Designing a minibinder against a TetR/AcrR family regulator

The target is a TetR/AcrR family transcriptional regulator from Burkholderiaceae, and the sequence used here may be just one domain of it. The site is a mostly helical surface, where aliphatic and aromatic side chains lie among charged ones.

Target sequence: MLETGPVDFSLRAGISVSNLQYYFPTRPAVLRAVMEPEINAYLDDLKRALDSSVSPREVFEVILKQTLHDAKDIKYVSLWRHFLSFASTDPECAKLFDEWYETLTHELARVIRGMNPKYNVANSMDVATLVISMAEGLALQLGAGRMKRTDMRGFEQKYIVTAKCIVKGEVPCVSDE

Starting binder, 77 residues: LANRNLSRNQSFIAALIIAIVAFKVGDEAKEKGLSKEEVKEKLAEGLRAGFKEYLDIDLDDEEVDEIVDKLIDIMES

Predicted structure:
Amino acid sequence: MLETGPVDFSLRAGISVSNLQYYFPTRPAVLRAVMEPEINAYLDDLKRALDSSVSPREVFEVILKQTLHDAKDIKYVSLWRHFLSFASTDPECAKLFDEWYETLTHELARVIRGMNPKYNVANSMDVATLVISMAEGLALQLGAGRMKRTDMRGFEQKYIVTAKCIVKGEVPCVSDE
Amino acid sequence: LANRNLSRNQSFIAALIIAIVAFKVGDEAKEKGLSKEEVKEKLAEGLRAGFKEYLDIDLDDEEVDEIVDKLIDIMES
């Protein structure tokens, strides 16, 4: 039987089936149609930069600069935080989100291996994950509109230096195997 | 939207707006039993407000209809 609980309310109340057709069992489809092209475009740009005469170091510098720019953009940070809430409330969205982060992490790991050939695949994934995690935390800490945090003065440069140190293998937290 | 010269970052923000509006209207449609026409109206309203607020873009009717129709197709598939 199609009705087994609270969802059956619409049939009992005589509400048209056509009216209910617009609830969202298709959230992953919306995300794939709308967000995935933008993510793929970013990944294609990154792949082209790595295949060109632009060095992995230059690619990494561009990524760091864009990360800092986005972290200071209150409108971007606000939208991103709102978007992330779907991952916490919808398992299918969470799965898609994980897939996108894994892909982005793999591509950043490729950039990192280009900068430091000492890293194997597993280590470069760890380093990429740390760099991405720091970027996400930076967006939360910097948050536009919290402008008077004097303890954050000069932190952008500290972020840049730290990210570069991690990539160079100057931080002992990544695997040495 | 295809006809606008959006930067890569602006295109990403536009995608975020569209996804957020679609999910919010979808949640409301489920809660209130909205008709297809009510869903289209609320999508259009949300898209105009979102693009104006976050990108300073006043979507014209053709742009709004294009996005709404694509979202409806996805929701019905």
């Amino acid at each position: 039987m199609l009705e087994t609980g609270p969802v059956d309310f619409s049939l009992r109340a005589g509400i048209s089936v056509s009216n209910l057709q617009y609830y969202f069992p298709t959230r992953p489809a919306v995300l794939r149609a709308v967000m995935e092209p933008e993510i793929n475009a970013y990944l294609d740009d990154l792949k082209r930069a790595l295949d060109s005469s632009v060095s992995p170091r230059e690619v990494f510098e561009v990524i760091l600069k864009q990360t800092l720019h986005d972290a200071k953009d209150i409108k971007y940070v606000s939208l991103w935080r709102h978007f992330l809430s779907f991952a916490s409330t919808d398992p299918e969205c969470a799965k898609l989100f994980d897939e996108w982060y894994e892909t982005l992490t793999h591509e950043l790991a490729r950039v990192i291996r280009g900068m430091n050939p000492k890293y194997n695949v597993a280590n470069s994934m760890d380093v990429a994950t740390l760099v991405i995690s720091m970027a996400e935390g930076l967006a939360l800490q910097l948050g536009a509109g919290r402008m008077k945090r004097t303890d954050m003065r000069g932190f952008e440069q500290k972020y840049i230096v730290t990210a570069k140190c991690i990539v160079k293998g100057e931080v002992p937290c990544v695997s040495d195997e | 939207l295809a006809n606008r010269n959006l930067s890569r970052n602006q295109s990403f923000i536009a995608a975020l707006i569209i996804a957020i509006v679609a999910f919010k209207v979808g949640d409301e449609a489920k809660e209130k039993g909205l008709s297809k026409e009510e869903v289209k109206e609320k999508l259009a309203e949300g898209l105009r407000a979102g693009f104006k607020e976050y990108l300073d873009i006043d979507l014209d009717d053709e742009e709004v209809d294009e996005i709404v129709d694509k979202l409806i197709d996805i929701m019905e598939s």

At the start, the binder's first helix supplies most of the interface. Its Phe12, Leu16, Ile20 and Phe23 meet hydrophobic target residues, while its Arg8 and Asp27 form salt bridges with target Asp45 and Arg27, respectively.

Every structure and effect on binding described here comes from computation, not experiment. Each step changes the template, meaning the best binder so far, and is compared with it.

Step 1. Does p.Ala22Phe/p.Ala29Lys/p.Val39Leu improve the binder's affinity for the target? Result: No, predicted affinity drops sharply. In the first helix, binder Ala22 rests against target Phe24 and Val30, whereas phenylalanine keeps only the valine contact, perhaps because the ring is too bulky. Binder positions 39 and 75 lose target Tyr22, and the new lysine finds no steady partner. The starting design remains the template.

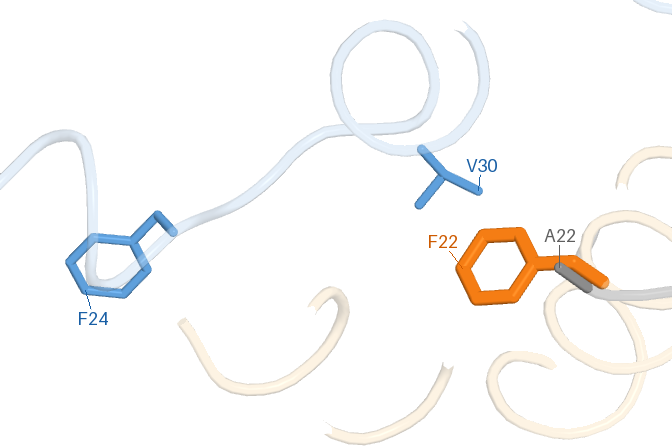
The change p.Ala22Phe beside target Phe24 and Val30, with the old side chain in gray, the new one in orange and target residues in blue. Only one of the repeated predictions is pictured each time, with dashes for its possible hydrogen bonds; the discussion ignores those that don't recur across predictions.

Step 2. After p.Ala15Arg/p.Lys24Leu/p.Gly33Asn, how well does this binder bind? Result: Far less well, by prediction. Binder Arg15 keeps alanine's contact with target Val34, hydrogen bonds to its backbone and reaches target Glu38. Binder position 24 trades target His82 for Phe86, and the loop asparagine grazes target Ser16. The whole binder shifts, suggesting that the new contacts come at the expense of overall fit. The changes are dropped.

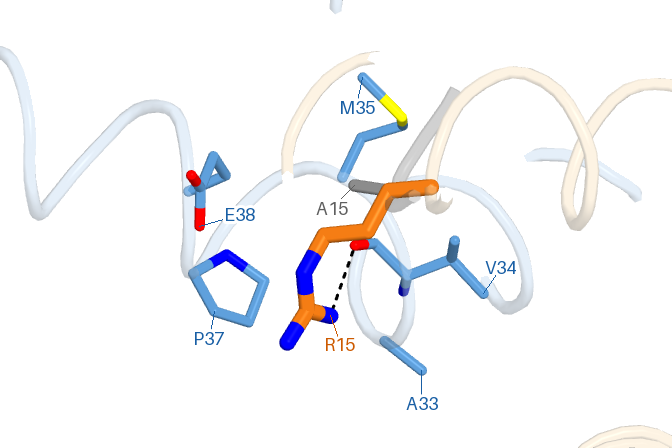
The change p.Ala15Arg with target Val34, Met35 and Glu38.

Step 3. Could p.Phe12Lys/p.Lys24Thr/p.Tyr54Val weaken the interaction with the target? Result: Yes, it is predicted to weaken it. Binder Phe12 lies against target Met35, Glu38, Tyr76 and Trp80; lysine retains only the tyrosine but adds a salt bridge to target Asp70. Binder Thr24 loses target His82, and Val54, in the binder's second helix, loses target Leu79. The combined loss of packing may outweigh the new charge pair. The template stands.

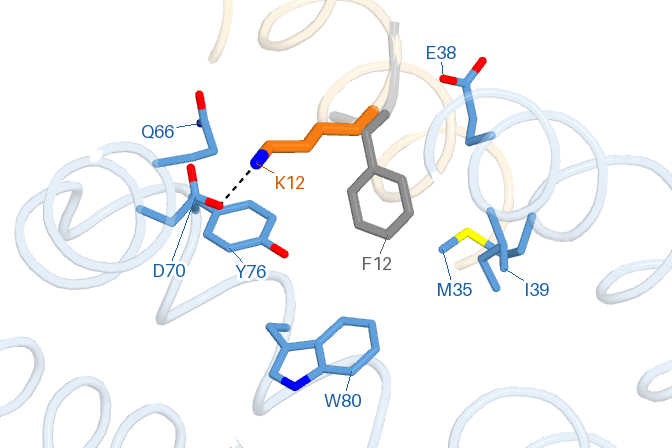
The change p.Phe12Lys with target Met35, Asp70, Tyr76 and Trp80.

Step 4. Is affinity improved by p.Ala15Glu/p.Lys36Trp/p.Ile74Leu? Result: No, computed affinity falls steeply. The original residues, one from each binder helix, touch target Val34, Tyr22 and the Ala29, Val30 and Ala33 patch, respectively. The variant cannot be placed reliably on the target, so contacts cannot explain the loss. It is set aside.

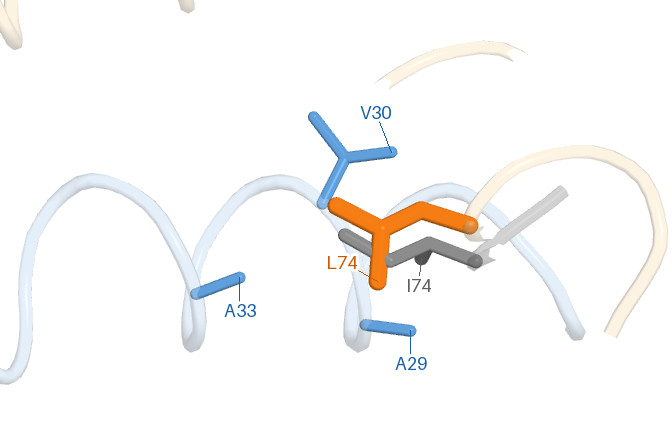
The change p.Ile74Leu with target Ala29, Val30 and Ala33.

Step 5. How well does the binder bind with p.Phe12Arg/p.Gly33Phe/p.Ile74Ser? Result: It is expected to bind about as well as before. Like the earlier lysine, binder Arg12 pairs with target Asp70 and keeps Tyr76. Binder Ser74 gives up isoleucine's packing, while the loop phenylalanine gains target Gln21. Gains and losses may cancel, and the template is unchanged.

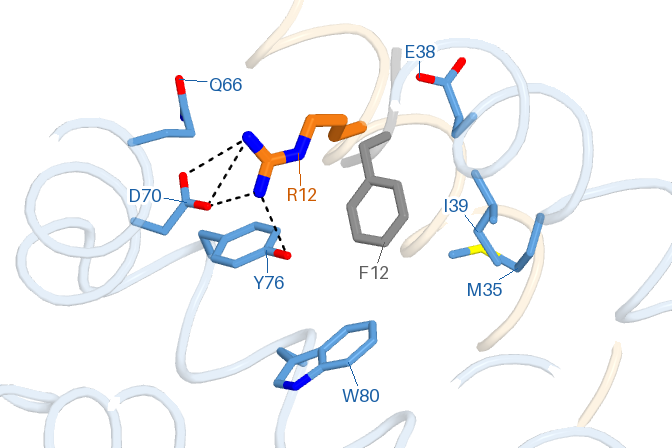
The change p.Phe12Arg with target Met35, Asp70, Tyr76 and Trp80.

Step 6. Might p.Arg8His/p.Leu16Val/p.Gly26Tyr weaken the interaction? Result: Yes, the modelled interaction is weaker. Binder His8 loses the salt bridge to target Asp45, and binder Val16 gains target Leu79 but no longer reaches Trp80. The new tyrosine only brushes target Thr26. Shorter reach at positions 8 and 16 is a plausible cause, though neither change is isolated. The template stays.

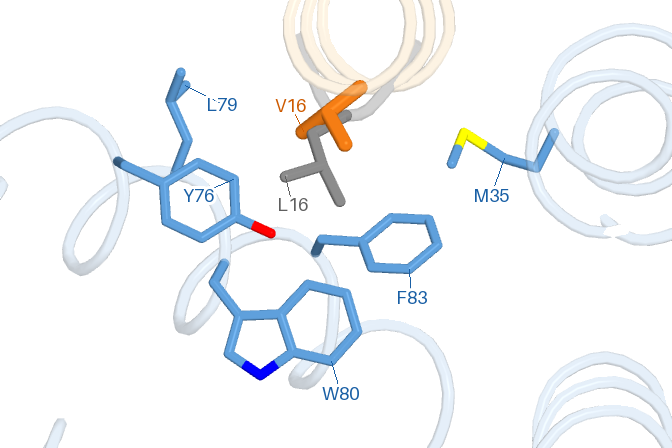
The change p.Leu16Val with target Met35, Leu79, Trp80 and Phe83.

Step 7. Does p.Leu16Asp/p.Lys24Arg/p.Glu76Asp raise affinity for the target? Result: No, predicted affinity is much lower. No dependable bound arrangement emerges, so the new contacts are unknown. Binder Leu16 sits among target Met35, Trp80 and Phe83, where burying a carboxylate would probably be costly, although the other changes may contribute. None is kept.

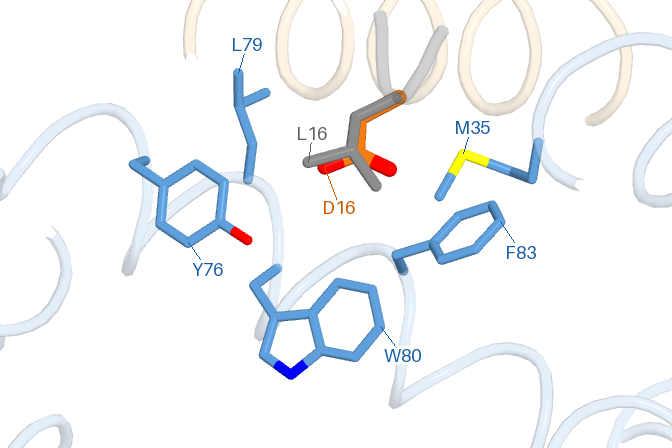
The change p.Leu16Asp with target Met35, Trp80 and Phe83.

Step 8. After p.Ala19Gly/p.Lys24Glu/p.Tyr54Thr, how well does the design bind? Result: About as well as before, by prediction. Binder Glu24 hydrogen bonds to target His82, where lysine simply leaned, and also meets target Phe86. That may offset binder Thr54 losing target Lys75. Glycine at position 19, like alanine, makes only glancing contact. The template is retained.

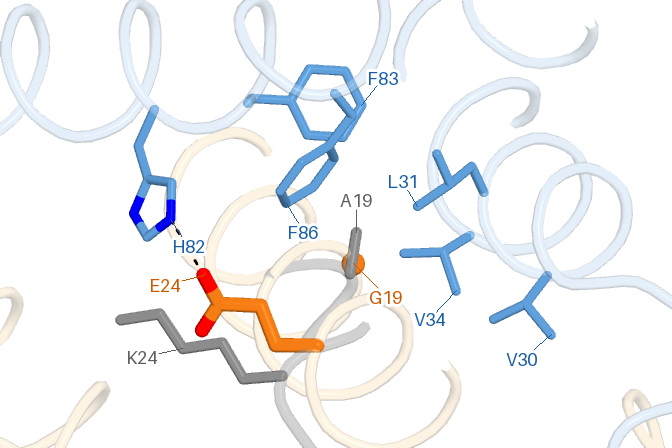
The changes p.Ala19Gly/p.Lys24Glu with target Leu31, Val34, His82 and Phe86.

Step 9. Could p.Lys36Ile loosen the binder's hold? Result: Unlikely; binding is expected to stay similar. Lys36, in the binder's second helix, lies against target Tyr22. Isoleucine has no stable contact, and binder Met75 also leaves that ring, which suggests that these contacts contribute little. The change is not carried forward.

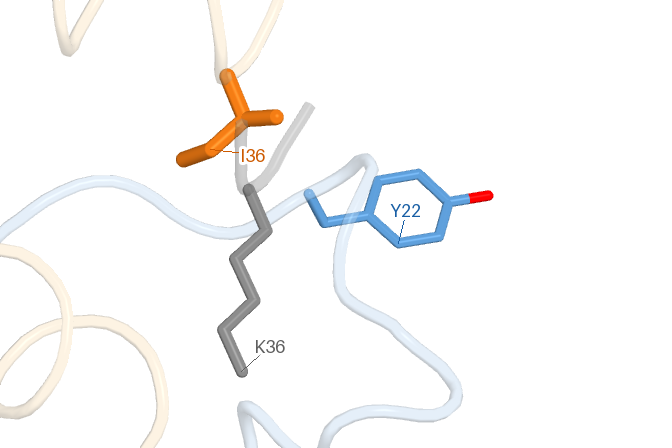
The change p.Lys36Ile with target Tyr22.

Step 10. Does affinity improve with p.Lys30Leu/p.Leu34Gln/p.Glu76His? Result: No, computed affinity is steady. Binder position 30 moves from target Tyr23 to Phe24, exchanging one aromatic neighbor for another. Binder positions 34, 75 and 76 all lose touch with target Tyr22, again implying that this ring is a minor anchor. The template stays as it is.

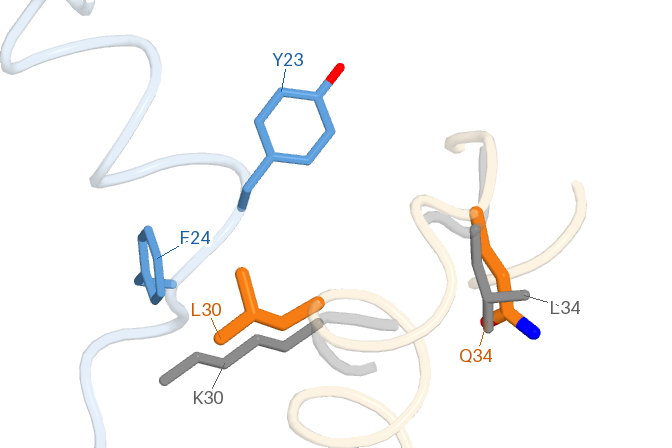
The changes p.Lys30Leu/p.Leu34Gln with target Tyr23 and Phe24.

Step 11. How well does the binder bind after p.Phe12Gly/p.Ala15Glu/p.Leu34Tyr? Result: It is predicted to bind far less well. Glycine removes all the packing of binder Phe12 and tends to destabilize helices. Binder Glu15 keeps target Val34 but puts a negative charge beside target Glu38. Either could account for the loss, while the loop tyrosine, like leucine, merely skims target Tyr22. These changes are discarded.

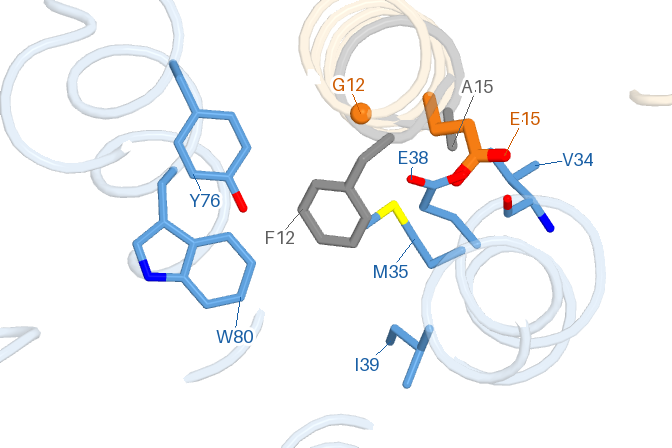
The changes p.Phe12Gly/p.Ala15Glu with target Val34, Glu38, Tyr76 and Trp80.

Step 12. Could p.Arg8Tyr/p.Ile74Met/p.Met75Gln weaken the interaction? Result: Yes, weaker binding is predicted. Binder Tyr8 meets target Tyr42 but forfeits the salt bridge to target Asp45. In the third helix, binder Met74 adds target Pro25, while binder Gln75 exchanges target Tyr22 and Phe24 for Tyr23. The missing salt bridge, shared with step 6, is a reasonable suspect. The template stands.

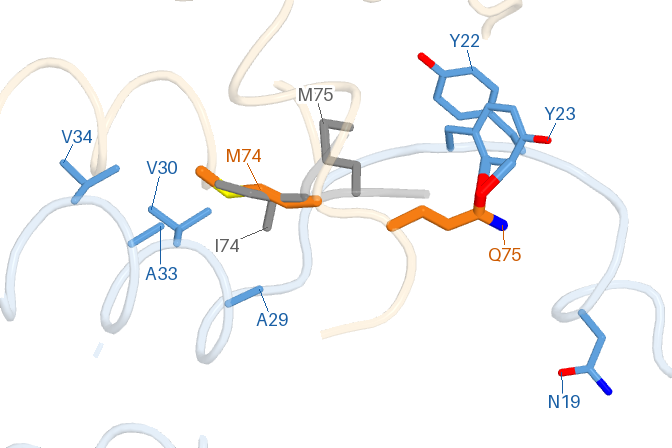
The changes p.Ile74Met/p.Met75Gln with target Tyr22, Tyr23, Val30 and Ala33.

Step 13. Does p.Ala19Arg/p.Gly26Ser/p.Leu34Val improve affinity? Result: No, modelled affinity drops greatly. All the replaced residues touch the target only lightly, but binder Ala19 faces the hydrophobic target residues Val30, Leu31, Val34 and Phe83. A long, charged arginine probably does not fit there, though the variant has no trustworthy pose to confirm this. The template is unchanged.

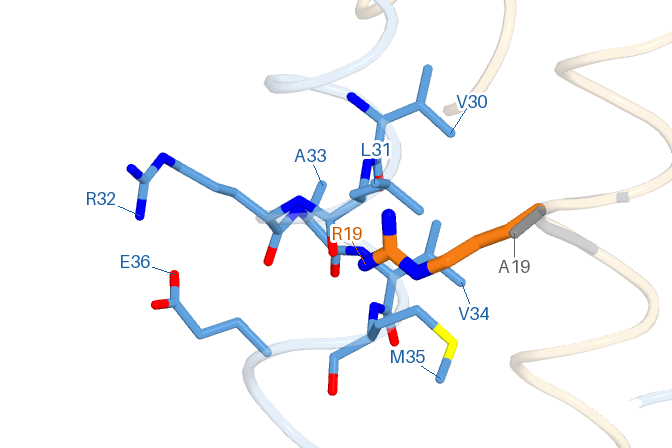
The change p.Ala19Arg, laid onto the template's pose, with target Val30, Leu31, Val34 and Met35.

Step 14. After p.Leu16Met, how well does this binder bind? Result: About as well as before, according to the prediction. Methionine preserves leucine's contacts with target Met35, Trp80 and Phe83 and extends to target Tyr76 and Leu79. The pocket appears to accept either hydrophobic side chain, and the wider reach brings no clear gain. The template keeps leucine.

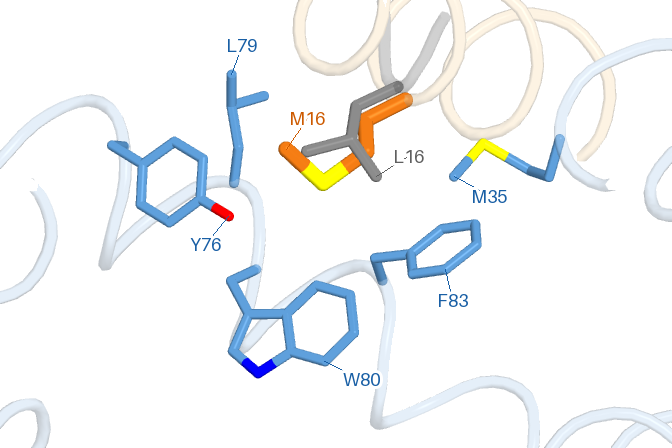
The change p.Leu16Met with target Met35, Tyr76, Leu79, Trp80 and Phe83.

Step 15. Could p.Ala19Ser weaken the interaction with the target? Result: Unlikely; it is predicted to strengthen it. Serine settles against target Phe83, which alanine only grazes, and binder Ala29 and Lys30 gain contact with target Phe24. The gain belongs to this lone change, perhaps because a slightly larger side chain fills the space without crowding it. This variant becomes the template.

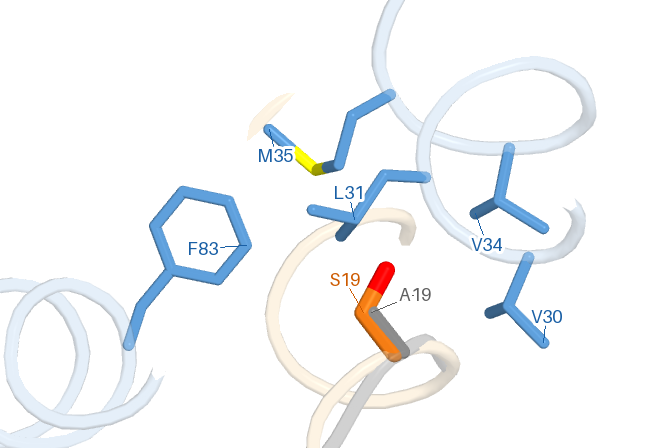
The change p.Ala19Ser with target Leu31, Val34 and Phe83.

Step 16. Is affinity improved by p.Leu16Met/p.Phe23Leu/p.Gly26Ile? Result: Yes, predicted affinity improves. Binder Met16 adds target Leu79, binder Leu23 keeps phenylalanine's contacts with target Arg27, Val30, Leu31 and Phe86, and binder Ile26 brushes target Phe24 and Val30. Binder Phe12 and Ala15 lose some packing, so contacts alone do not explain the gain. Replacing glycine may steady the helix, and since methionine alone is neutral in step 14, the other changes or the new background probably matter. All three changes join Ser19 in the template.

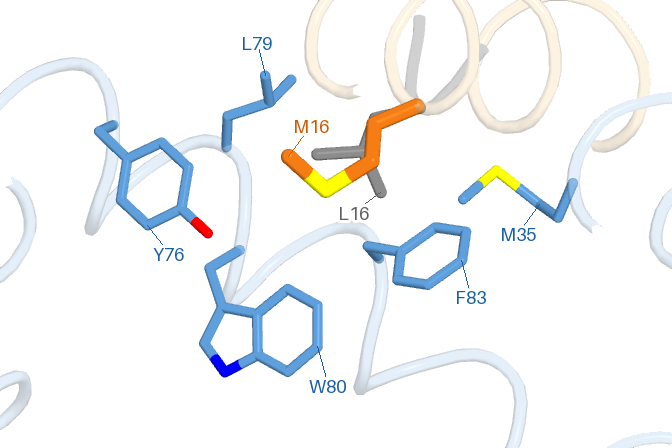
The change p.Leu16Met among target Met35, Tyr76, Leu79, Trp80 and Phe83.

Step 17. How well does the binder bind with p.Asn9His/p.Ile13Met/p.Lys30Ala? Result: It is expected to bind better than before. Where binder Asn9 hardly reaches the target, histidine lies against target His69 and Tyr76 and hydrogen bonds to target Asp70 and Asp73. Binder Met13 keeps target Tyr76 and adds Lys75 and Leu79, while binder Ala30 gives up target Phe24. The added hydrogen bonds and packing plausibly outweigh that loss, though no change is isolated. All three are kept.

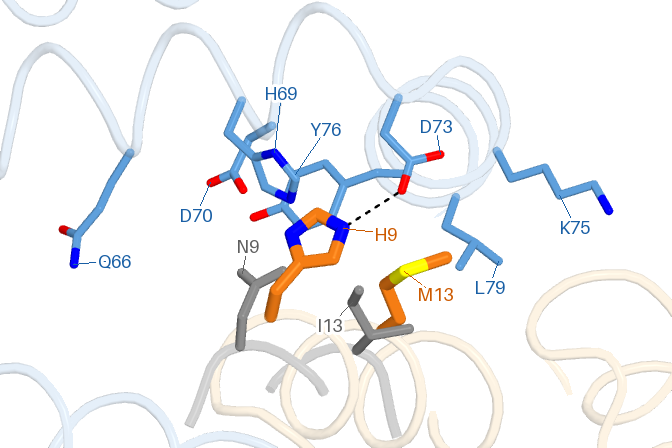
The changes p.Asn9His/p.Ile13Met with target His69, Asp70, Asp73, Lys75, Tyr76 and Leu79.

The best design overall comes from step 17 and is predicted to bind far better than the starting binder. It carries p.Asn9His/p.Ile13Met/p.Leu16Met/p.Ala19Ser/p.Phe23Leu/p.Gly26Ile/p.Lys30Ala, all in the first helix.

Final binder: LANRNLSRHQSFMAAMIISIVALKVIDEAAEKGLSKEEVKEKLAEGLRAGFKEYLDIDLDDEEVDEIVDKLIDIMES

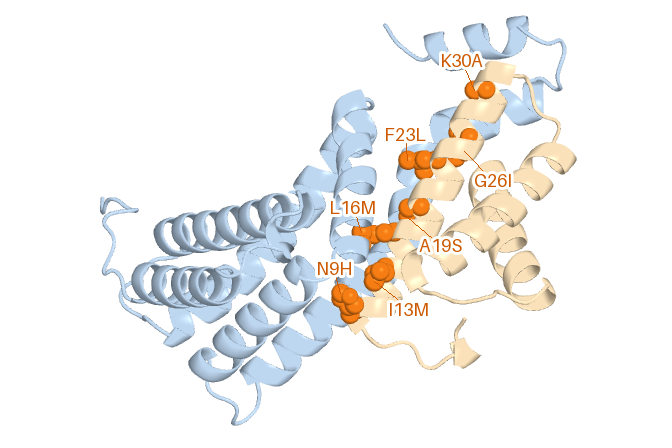
The whole final complex, with the target in pale blue, the binder in pale orange and side chains that differ from the start as orange spheres.

For this target, the predictions favor a helix with a hydrophobic face and polar anchors near its ends. Binder Phe12, Met13, Met16, Ile20 and Leu23 cover the surface around target Leu31, Met35, Tyr76, Leu79, Trp80, Phe83 and Phe86. Position 16 suits leucine or methionine, and position 19 suits a small residue, with serine preferred over alanine. At one end, binder Arg8 pairs with target Asp45 and binder His9 hydrogen bonds to target Asp70 and Asp73. At the other, binder Asp27, which is never varied, pairs with target Arg27. Binder Ile26, Tyr54 and Ile74 add flanking packing, whereas contacts with target Tyr22 appear dispensable.

The predictions disfavor charged residues at binder positions 15, 16 and 19, glycine at 12, and loss of the salt bridge at 8, although each warning rests on changes made in combination. They also caution against trusting a new contact for its own sake, since an added hydrogen bond or salt bridge can accompany weaker predicted binding when packing is lost or the pose shifts.